# Fitting an antibody to a charged helix on a DUF7574 protein

The binder covers a helix rich in charged side chains, the loop leading into it and a neighbouring strand. This surface belongs to a DUF7574 domain-containing protein from a marine sediment metagenome.

Target sequence: MAGNIYYSPEDFGLKVFAMAEKEPDYDFSMFVVWVDGEGMLFYAEDSGCSCPSPFEDIRHITQLLRIGDDRFGLESFYQTLSAWKEWNEGVSTDYLRRKVREHMEKRSG

Starting antibody Fv: VH: EVQLQQSGPVLVKPGASVKISCKASGYINPDDSIHWVRQSNGKSLEWIGRIDIDDGTTSYKHNFKDKASLTVDKSSSTAYMELHSLTSEDSAVYYCARSWFEYWGQGTTLTVSS VL: QAVVTQESALTTSPGETVTLTCRSSTGAVLQGYDMNWVQEKPDHLFTGLIAGDTNRVPGVPARFSGSLIGDKAALTITGAQTEDEAIYFCALTSHSYDVFGGGTKLTVL

Predicted starting complex, target first:
């Protein structure tokens, strides 16, 4: 039985690659990027009250968005992350942006 | 290539505030951050915080939240750390460093003497 | 917050291979965090060696390599030189905070 994709990503063939999150208080908000064994990146965001586990509704890797190898895939990722940042203005996303950029640069080179 | 040049040594009395600068030369990626670190008595390094160059978002170690204030001036590629309510325990060498600590400033010696 | 642990001191000889290790109390090496390696030489000269677990900083001699071994990050010096006598720090970098280890004093006799 697969566990939670954030706490047990290995059950999905994934590792947590990078993330951004609001400091938890009454609720949570997080943006997570996972990587598979072939170096493909997948992402999702989630928010809610502090009680439930994050990403508990994700049961299959196909419910994640994938960063495609072309410029449209990376651009779509950055647009999604920027929209998330607008709702989470006090949260740094630059660590996440740098990790993804450098990873994708290595894949294309 | 990438160089970080810090402002010179500072001697102040307890209770004062100081502002230390860190000017970056060379290419700076918009998703890079400037980190601030101190070393007291030649011992361990303490991470103070970081500031994102593109939008000024800051992150601080908890015990430095009320001690340090980080800002950045993108037009001059200069990051600043202001230290408040100084005591002799704040005497240390203060460094700026780029994102993953690949490039460091030369250090700024702060002496707080009563 | 995480505690980052390093050997306090190691001794090697010129030409030998030596490995310094770095462990996070949270196991963060495996969970989307990065370990960076920094060298401190006399007169507080700090130089980055490895950024993002395995990436050698441009200009760093090829004898320095970074790797992940189990739940630890490792800095390997293949063919140590007398000028490699220094203090080596690892730094855990995450989306929300950074933590330095206590440093390893490497003596080259």
């Amino acid at each position: 039985m697969a566990g939670n994709i954030y706490y047990s990503p290995e059950d999905f063939g994934l590792k947590v690659f990078a993330m951004a999150e609001k400091e938890p208080d009454y609720d949570f908000s997080m943006f997570v990027v996972w990587v598979d064994g072939e170096g493909m990146l997948f992402y999702a965001e989630d928010s809610g009250c502090s009680c439930p586990s994050p990403f508990e509704d994700i049961r299959h890797i196909t419910q994640l968005l994938r960063i495609g190898d072309d410029r449209f895939g990376l651009e779509s990722f950055y647009q999604t992350l920027s929209a998330w940042k607008e709702w989470n203005e006090g949260v740094s996303t630059d660590y996440l942006r740098r990790k993804v950029r450098e990873h994708m640069e290595k894949r294309s080179g | 290539e990438v160089q970080l040049q810090q402002s010179g040594p500072v001697l102040v009395k307890p209770g004062a505030s100081v502002k230390i600068s860190c000017k970056a030369s060379g290419y700076i990626n918009p998703d890079d951050s400037i980190h601030w670190v101190r070393q007291s008595n030649g011992k361990s390094l303490e991470w103070i915080g970081r500031i994102d160059i593109d939008d000024g978002t800051t992150s601080y170690k908890h015990n430095f939240k009320d001690k340090a204030s980080l800002t950045v001036d993108k037009s001059s590629s200069t990051a600043y750390m202001e230290l408040h309510s100084l005591t002799s325990e704040d005497s240390a060498v203060y460094y700026c460093a780029r994102s993953w600590f690949e490039y460091w400033g030369q250090g700024t010696t702060l002496t707080v003497s009563s | 917050q995480a505690v980052v642990t390093q050997e306090s001191a190691l001794t090697t000889s010129p030409g030998e291979t030596v490995t310094l290790t770095c462990r996070s109390s949270t196991g963060a090496v495996l969970q989307g965090y990065d370990m960076n390696w920094v060298q401190e030489k006399p007169d507080h000269l700090f130089t980055g060696l490895i950024a993002g677990d395995t990436n050698r900083v441009p200009g760093v001699p090829a004898r320095f390599s970074g790797s992940l071994i189990g739940d630890k990050a490792a800095l390997t010096i293949t063919g140590a030189q007398t000028e490699d006598e220094a203090i080596y720090f690892c730094a855990l970098t995450s989306h929300s905070y950074d933590v330095f280890g206590g440093g390893t004093k490497l003596t080259v006799l």

Every structure here, like every gain, loss or tie in binding, is a computed estimate rather than a measurement.

H: and L: mark the antibody's heavy and light chains, each numbered sequentially; residues without a prefix are the target's. Each round mutates the template, the best design so far, and is compared with it.

## The helix and its flanking CDRs

Round 1. What happens with H:D31N + H:S99D + L:G32Y?

Result: Predicted binding stays about the same, and the template is kept. H:Asn31 trades the aspartate's salt bridge with Arg101 for hydrogen bonds to Arg101 and Asp94. L:Tyr32 rests against Val16 and Met19 but loses the glycine's backbone hydrogen bonds, while H:Asp99 hardly reaches the target. The exchanges may cancel out.

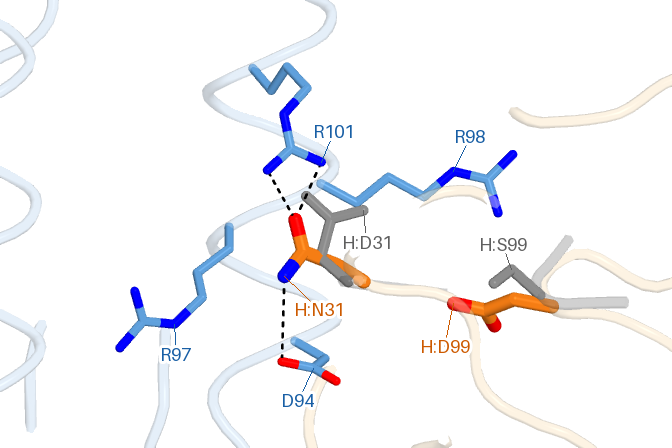
H:D31N + H:S99D near Asp94, Arg98 and Arg101, with old side chains gray, new ones orange and target residues blue. Dashes in these pictures mark polar contacts in a single prediction; the text goes by what most predictions agree on, which may be fewer bonds.

Round 2. How does H:D52I + L:D34Y + L:N55T fare?

Result: It is predicted to impair binding sharply, and no reliable complex emerges. In the template, H:Asp52 hydrogen-bonds to Ser92, L:Asn55 to Lys106, and L:Asp34 to Tyr95 while also pairing with Lys99. Replacing these polar partners together probably removes too much support.

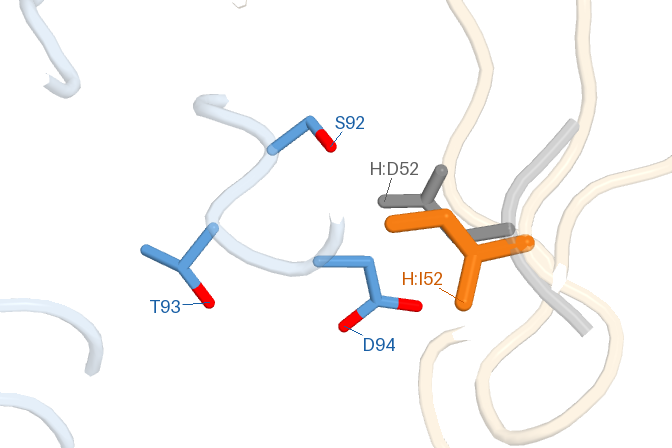
H:D52I laid onto the template's pose beside Ser92, Thr93 and Asp94.

Round 3. What does H:I53L + L:D34E + L:S94R do?

Result: The set is predicted to impair binding greatly. L:Glu34 keeps the salt bridge with Lys99 but loses the hydrogen bond to Tyr95, and L:Gly32 and L:Thr93 lose backbone bonds to those same two residues. H:Leu53 and L:Arg94 find no lasting partner. The right charge may be insufficient when the side chain's length changes.

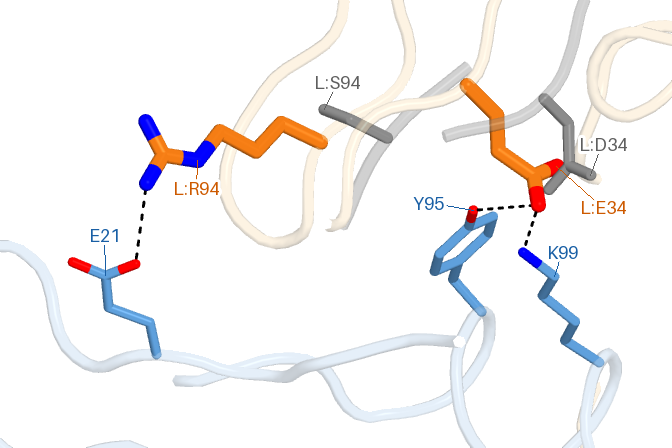
L:D34E + L:S94R with Glu21, Tyr95 and Lys99.

Round 4. Where does H:N29D + H:P30E + L:S94G lead?

Result: It is predicted to improve binding and becomes the template. In CDR-H1, H:Asp29 forms a salt bridge with Arg101, which the asparagine only grazed. H:Glu30 and L:Gly94 remain peripheral, while H:Trp100 gains a hydrogen bond to Tyr95. Negative charge plausibly suits this arginine-rich stretch, though the three mutations share the credit.

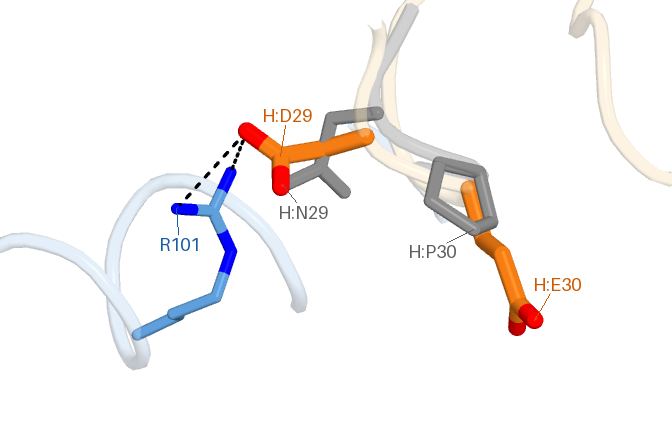
H:N29D + H:P30E beside Arg101.

## The Ser92 loop and the central helix

Round 5. What comes of H:S33R + H:T57N + L:S96T?

Result: These mutations are predicted to impair binding severely. H:Arg33 gains a hydrogen bond to Ser92 and H:Asn57 one to the Gly90 backbone, while L:Thr96 stays marginal. In CDR-H3, however, H:Trp100 loses its bond to Tyr95 and H:Ser99 its backbone bond to Arg98. New bonds along the loop may come at the expense of the central fit.

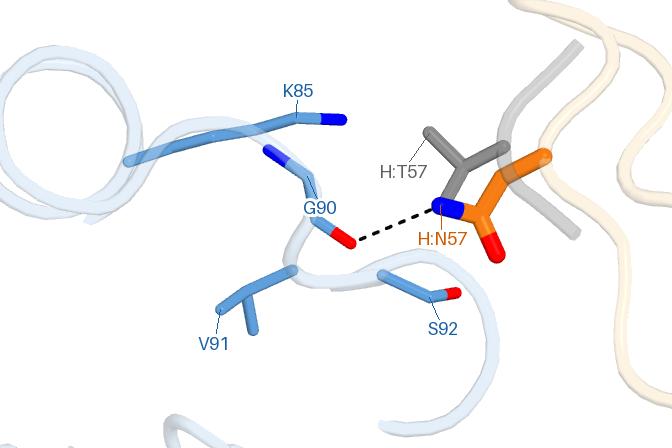
H:T57N next to Lys85, Gly90 and Ser92.

Round 6. How about H:S99D + L:N55A + L:G94L?

Result: The combination is predicted to impair binding markedly. Alanine cannot make L:Asn55's hydrogen bond to Lys106, L:Leu94 adds no stable contact, and CDR-H1 loosens against the arginines. H:Asp99 keeps the backbone bond to Arg98 and was tolerated in round 1, so the light-chain mutations are the likelier cause.

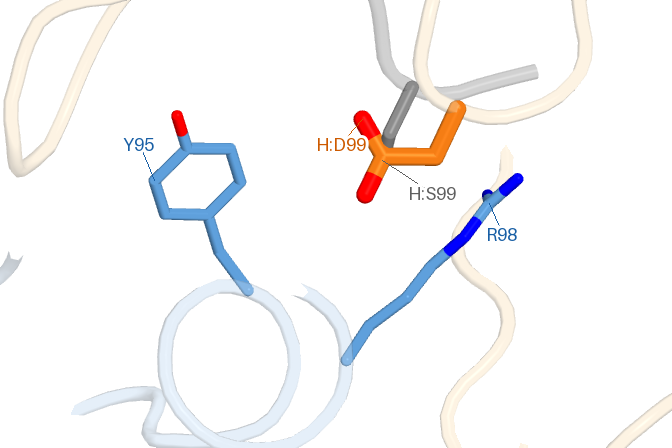
H:S99D with Tyr95 and Arg98.

Round 7. What is the effect of H:D31T + H:I53L + H:S99P + L:D34F?

Result: They are predicted to impair binding heavily, leaving the antibody's placement uncertain. The carboxylates that paired with Arg101 and Lys99 disappear from H:31 and L:34, and proline constrains the backbone where H:Ser99 bonded to Arg98. Any of these could contribute.

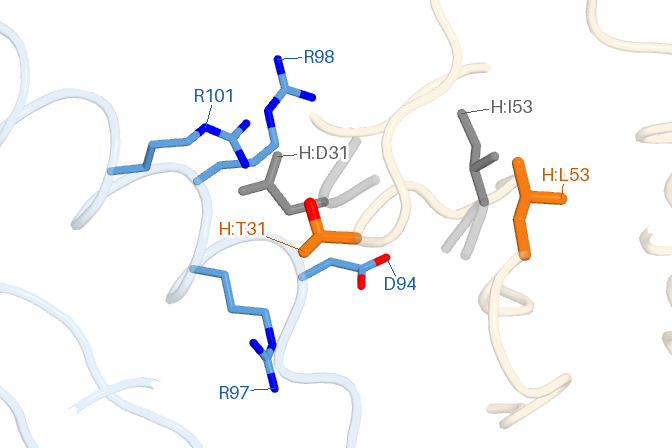
H:D31T + H:I53L near Asp94, Arg97, Arg98 and Arg101.

Round 8. What follows from H:S33G + H:D52E + L:D34H + L:G94L?

Result: The model finds no dependable complex, and the set is predicted to impair binding by a wide margin. H:Glu52 would keep a negative charge, on a longer side chain, near the like-charged Asp94. L:His34 cannot replace the aspartate's salt bridge to Lys99. Both are plausible costs, but neither is isolated.

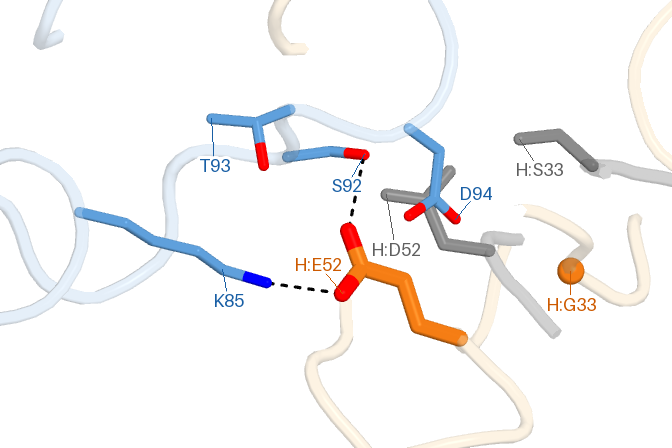
H:D52E + H:S33G with Lys85, Ser92 and Asp94.

Round 9. How does H:R50F + H:D52S + H:S99I + L:G94S compare?

Result: It is predicted to impair binding. H:Ser52 replaces a like-charge encounter with a hydrogen bond to Asp94, H:Phe50 leans on Ser92, and H:Ile99 meets Tyr95. Against that, the old bonds from H:Asp52 to Ser92, H:Ser99 to Arg98 and H:Trp100 to Tyr95 vanish. The added nonpolar contact apparently fails to compensate.

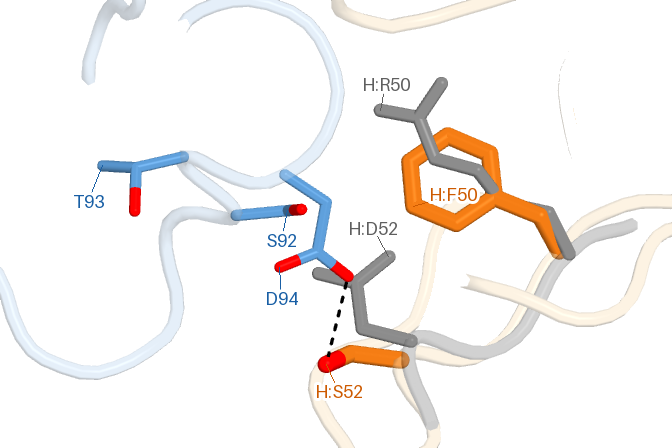
H:D52S + H:R50F beside Ser92, Thr93 and Asp94.

## The helix arginines and Tyr95

Round 10. What happens with H:I28T + H:D31S + L:Q31N?

Result: This set is predicted to improve binding and is adopted as the template. H:Ser31 keeps contact with Arg97 but gives up the aspartate's salt bridge to Arg101, L:Asn31 only brushes the strand, and H:Thr28 stays off the target. Elsewhere, H:Thr57 regains a bond to Lys85 and L:Thr93 settles against Tyr95. The mutated residues' own contacts do not explain the gain.

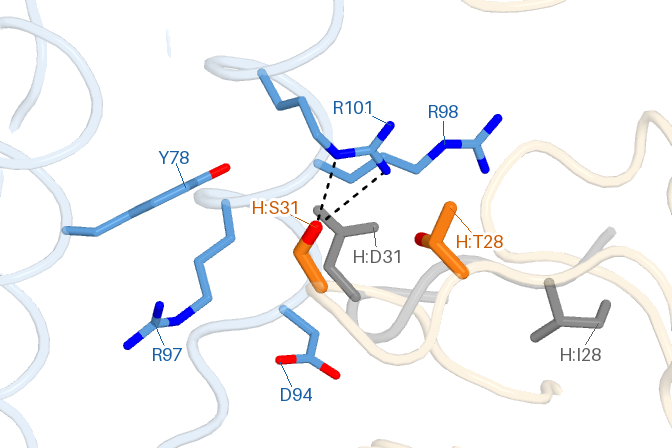
H:D31S + H:I28T near Asp94, Arg97, Arg98 and Arg101.

Round 11. What does H:S31E + H:D32R + H:S59A + L:T93W bring?

Result: It is predicted to impair binding drastically, with no trustworthy docking. L:Thr93 sat against Tyr95 and hydrogen-bonded to it, so tryptophan may crowd that spot. H:Arg32 also turns a negative charge positive near the helix arginines, where repulsion is plausible.

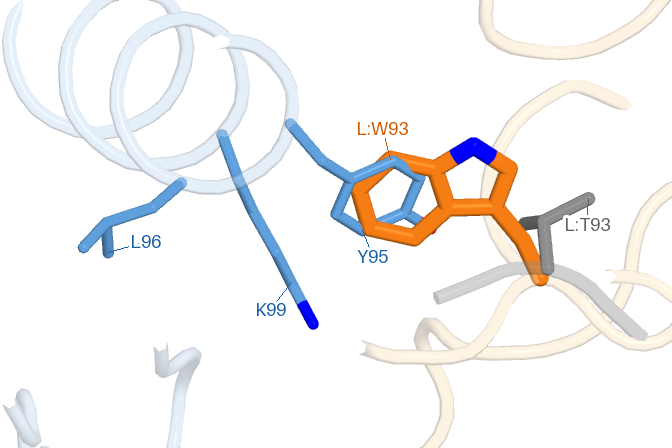
L:T93W superimposed on the template's pose with Tyr95, Leu96 and Lys99.

Round 12. And H:S31R + H:D32T + H:E102Y + L:T93L?

Result: These are predicted to impair binding steeply, and the binding mode is unresolved. H:Glu102's salt bridge with Arg98 is removed, H:Asp32 loses its charge, and arginine replaces the serine beside Arg97. Together they probably make the antibody too positive for this face, while leucine may fit poorly against Tyr95.

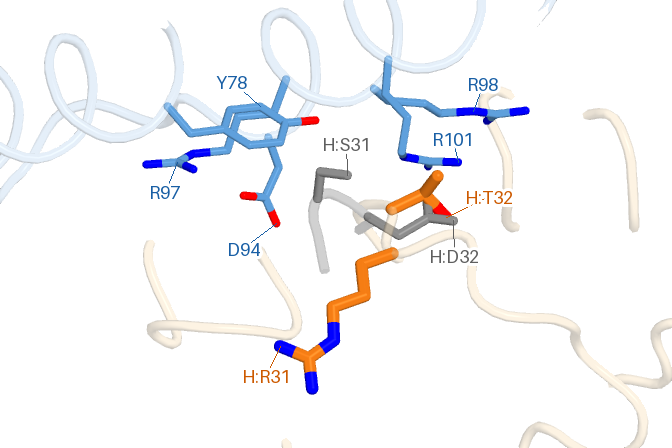
H:S31R + H:D32T placed on the template's pose near Arg97, Arg98 and Arg101.

Round 13. Where does H:I53T + H:D54E + H:F101H land?

Result: Predicted binding is essentially unchanged, so the template stays. None of the three positions has substantial target contact before or after. H:Ser33 gains a hydrogen bond to Asp94 as H:Asp52 loses its bond to Ser92, perhaps an even trade.

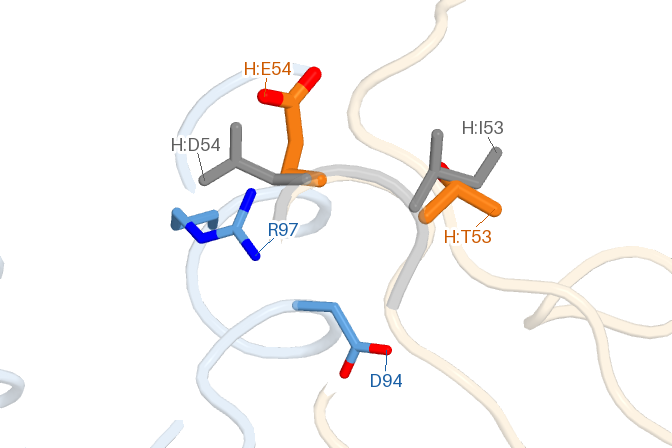
H:D54E + H:I53T with Asp94 and Arg97.

Round 14. What about H:R98W + H:E102T + L:D34R + L:G94A?

Result: The mutations are predicted to impair binding profoundly, and no convincing complex forms. They remove the antibody side of three salt bridges: H:Arg98 with Glu102, H:Glu102 with Arg98, and L:Asp34 with Lys99. L:Arg34 would also put a positive charge opposite that lysine, likely compounding the loss.

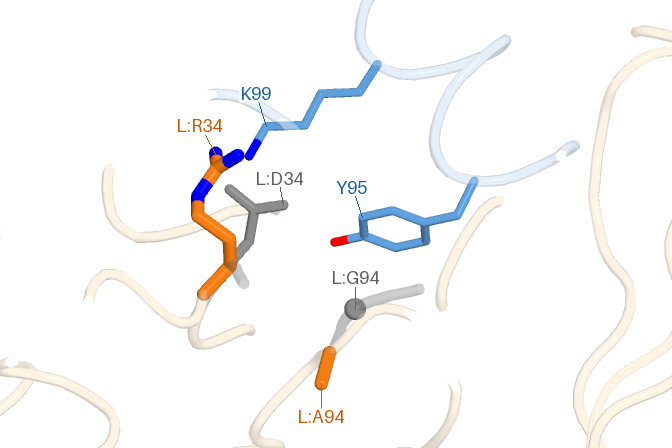
L:D34R + L:G94A overlaid on the template's pose beside Tyr95 and Lys99.

Round 15. What results from H:D29Q + H:S99G + L:T93V?

Result: The prediction shows no real change in binding, and the template stands. L:Val93, shaped like threonine, keeps the backbone bond and close contact with Tyr95 while losing the side-chain hydrogen bond. That suggests shape matters more here than the hydroxyl. H:Gly99 gives up the serine's contacts with Tyr95 and Arg98, and H:Asp29 had no stable partner in this template.

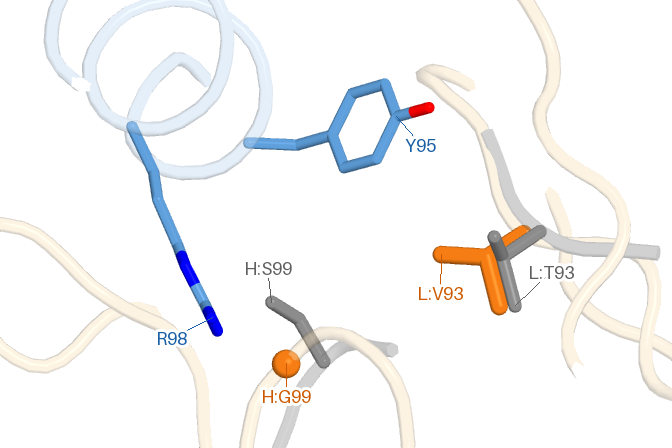
L:T93V + H:S99G with Tyr95 and Arg98.

## The rim of the site and Asp94

Round 16. How does H:S31V + L:G94S + L:S96I perform?

Result: It is predicted to impair binding substantially. H:Val31 touches Arg97 as the serine did, and both light-chain positions remain marginal, so direct contacts explain little. The cost may be indirect, since H:Trp100 loses its hydrogen bond to Tyr95 and its contact with Arg98.

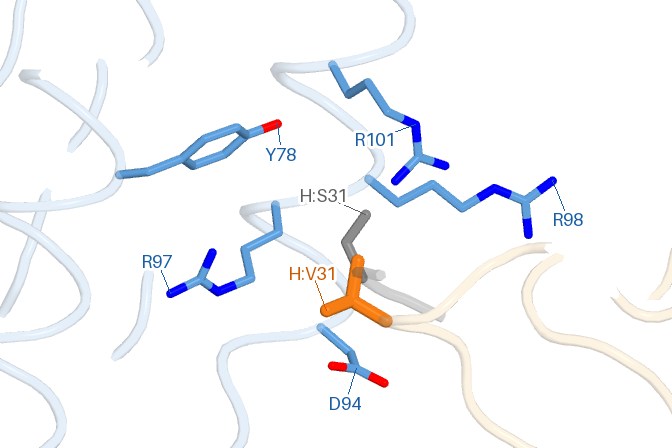
H:S31V near Asp94, Arg97, Arg98 and Arg101.

Round 17. What does H:S31N + L:G32L + L:T93A + L:G94K do?

Result: No credible arrangement is found, and the set is predicted to impair binding strongly. Alanine offers less surface to Tyr95 than threonine did. Leucine and lysine replace glycines near Lys99 and Tyr95, possibly straining the light-chain loops, although L:32 accepted tyrosine in round 1.

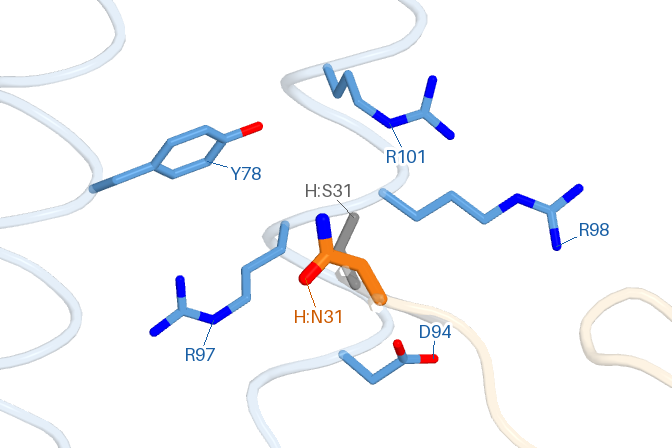
H:S31N with Asp94, Arg97, Arg98 and Arg101.

Round 18. What comes of H:I34M + H:D52A + H:D54E + L:T93V?

Result: The set is predicted to improve binding and becomes the template. H:Ala52 gives up the bond to Ser92 but still touches Asp94, now without an opposing negative charge. Asp94 gains a salt bridge from H:Arg50 and a hydrogen bond from H:Ser33. L:Val93 stays against Tyr95, while H:Met34 and H:Glu54 make no lasting contact. Since H:D54E and L:T93V appeared in neutral rounds, relief around Asp94 is a reasonable, though unisolated, explanation.

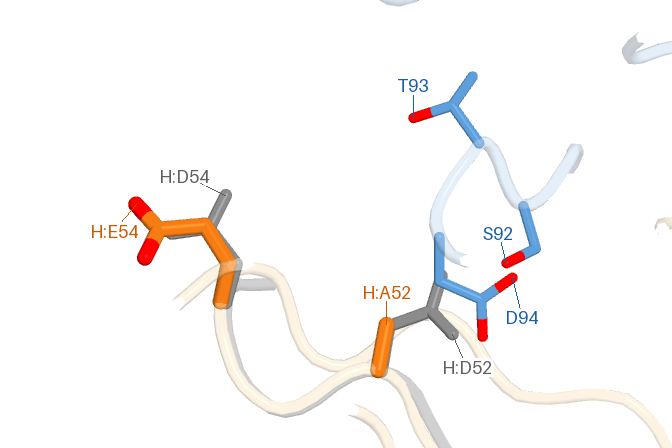
H:D52A + H:D54E beside Ser92, Thr93 and Asp94.

## The whole interface

The best design combines the mutations of rounds 4, 10 and 18. It is predicted to bind far better than the starting antibody, with a confidently modelled interface.

Final sequence: VH: EVQLQQSGPVLVKPGASVKISCKASGYTDESDSMHWVRQSNGKSLEWIGRIAIEDGTTSYKHNFKDKASLTVDKSSSTAYMELHSLTSEDSAVYYCARSWFEYWGQGTTLTVSS VL: QAVVTQESALTTSPGETVTLTCRSSTGAVLNGYDMNWVQEKPDHLFTGLIAGDTNRVPGVPARFSGSLIGDKAALTITGAQTEDEAIYFCALVGHSYDVFGGGTKLTVL

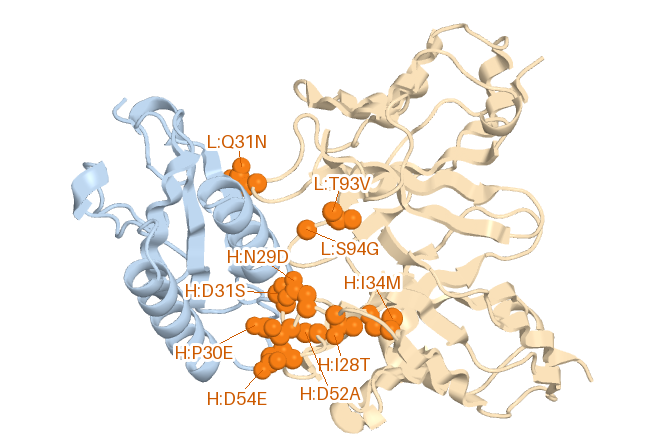
The final complex, with the target pale blue, the antibody pale orange and side chains that differ from the start as orange spheres.

The predictions favor carboxylates facing the helix's positive charges: L:Asp34 for Lys99, H:Glu102 for Arg98 and H:Asp29 for Arg101, though the last looks more dispensable. L:Asp34 also bonds to Tyr95, and every variant replacing it fares far worse, always alongside other mutations.

At the centre, the models place H:Trp100 against Asp94, Tyr95 and Arg98, and favor a compact, branched valine or threonine at L:93. Asp94 appears to prefer H:Arg50 and H:Ser33 as partners, with a small, uncharged alanine at H:52. Around the rim, L:Asn55 bonds to Lys106, H:Thr57 to Lys85 and L:His95 to Glu21, while L:Asn31 covers Val16.

The predictions favor keeping serine at H:31 and glycine at L:94. They argue against adding positive charge opposite the helix, putting bulky side chains at L:93 or L:94, and giving up the polar contacts of L:Asp34 and L:Asn55.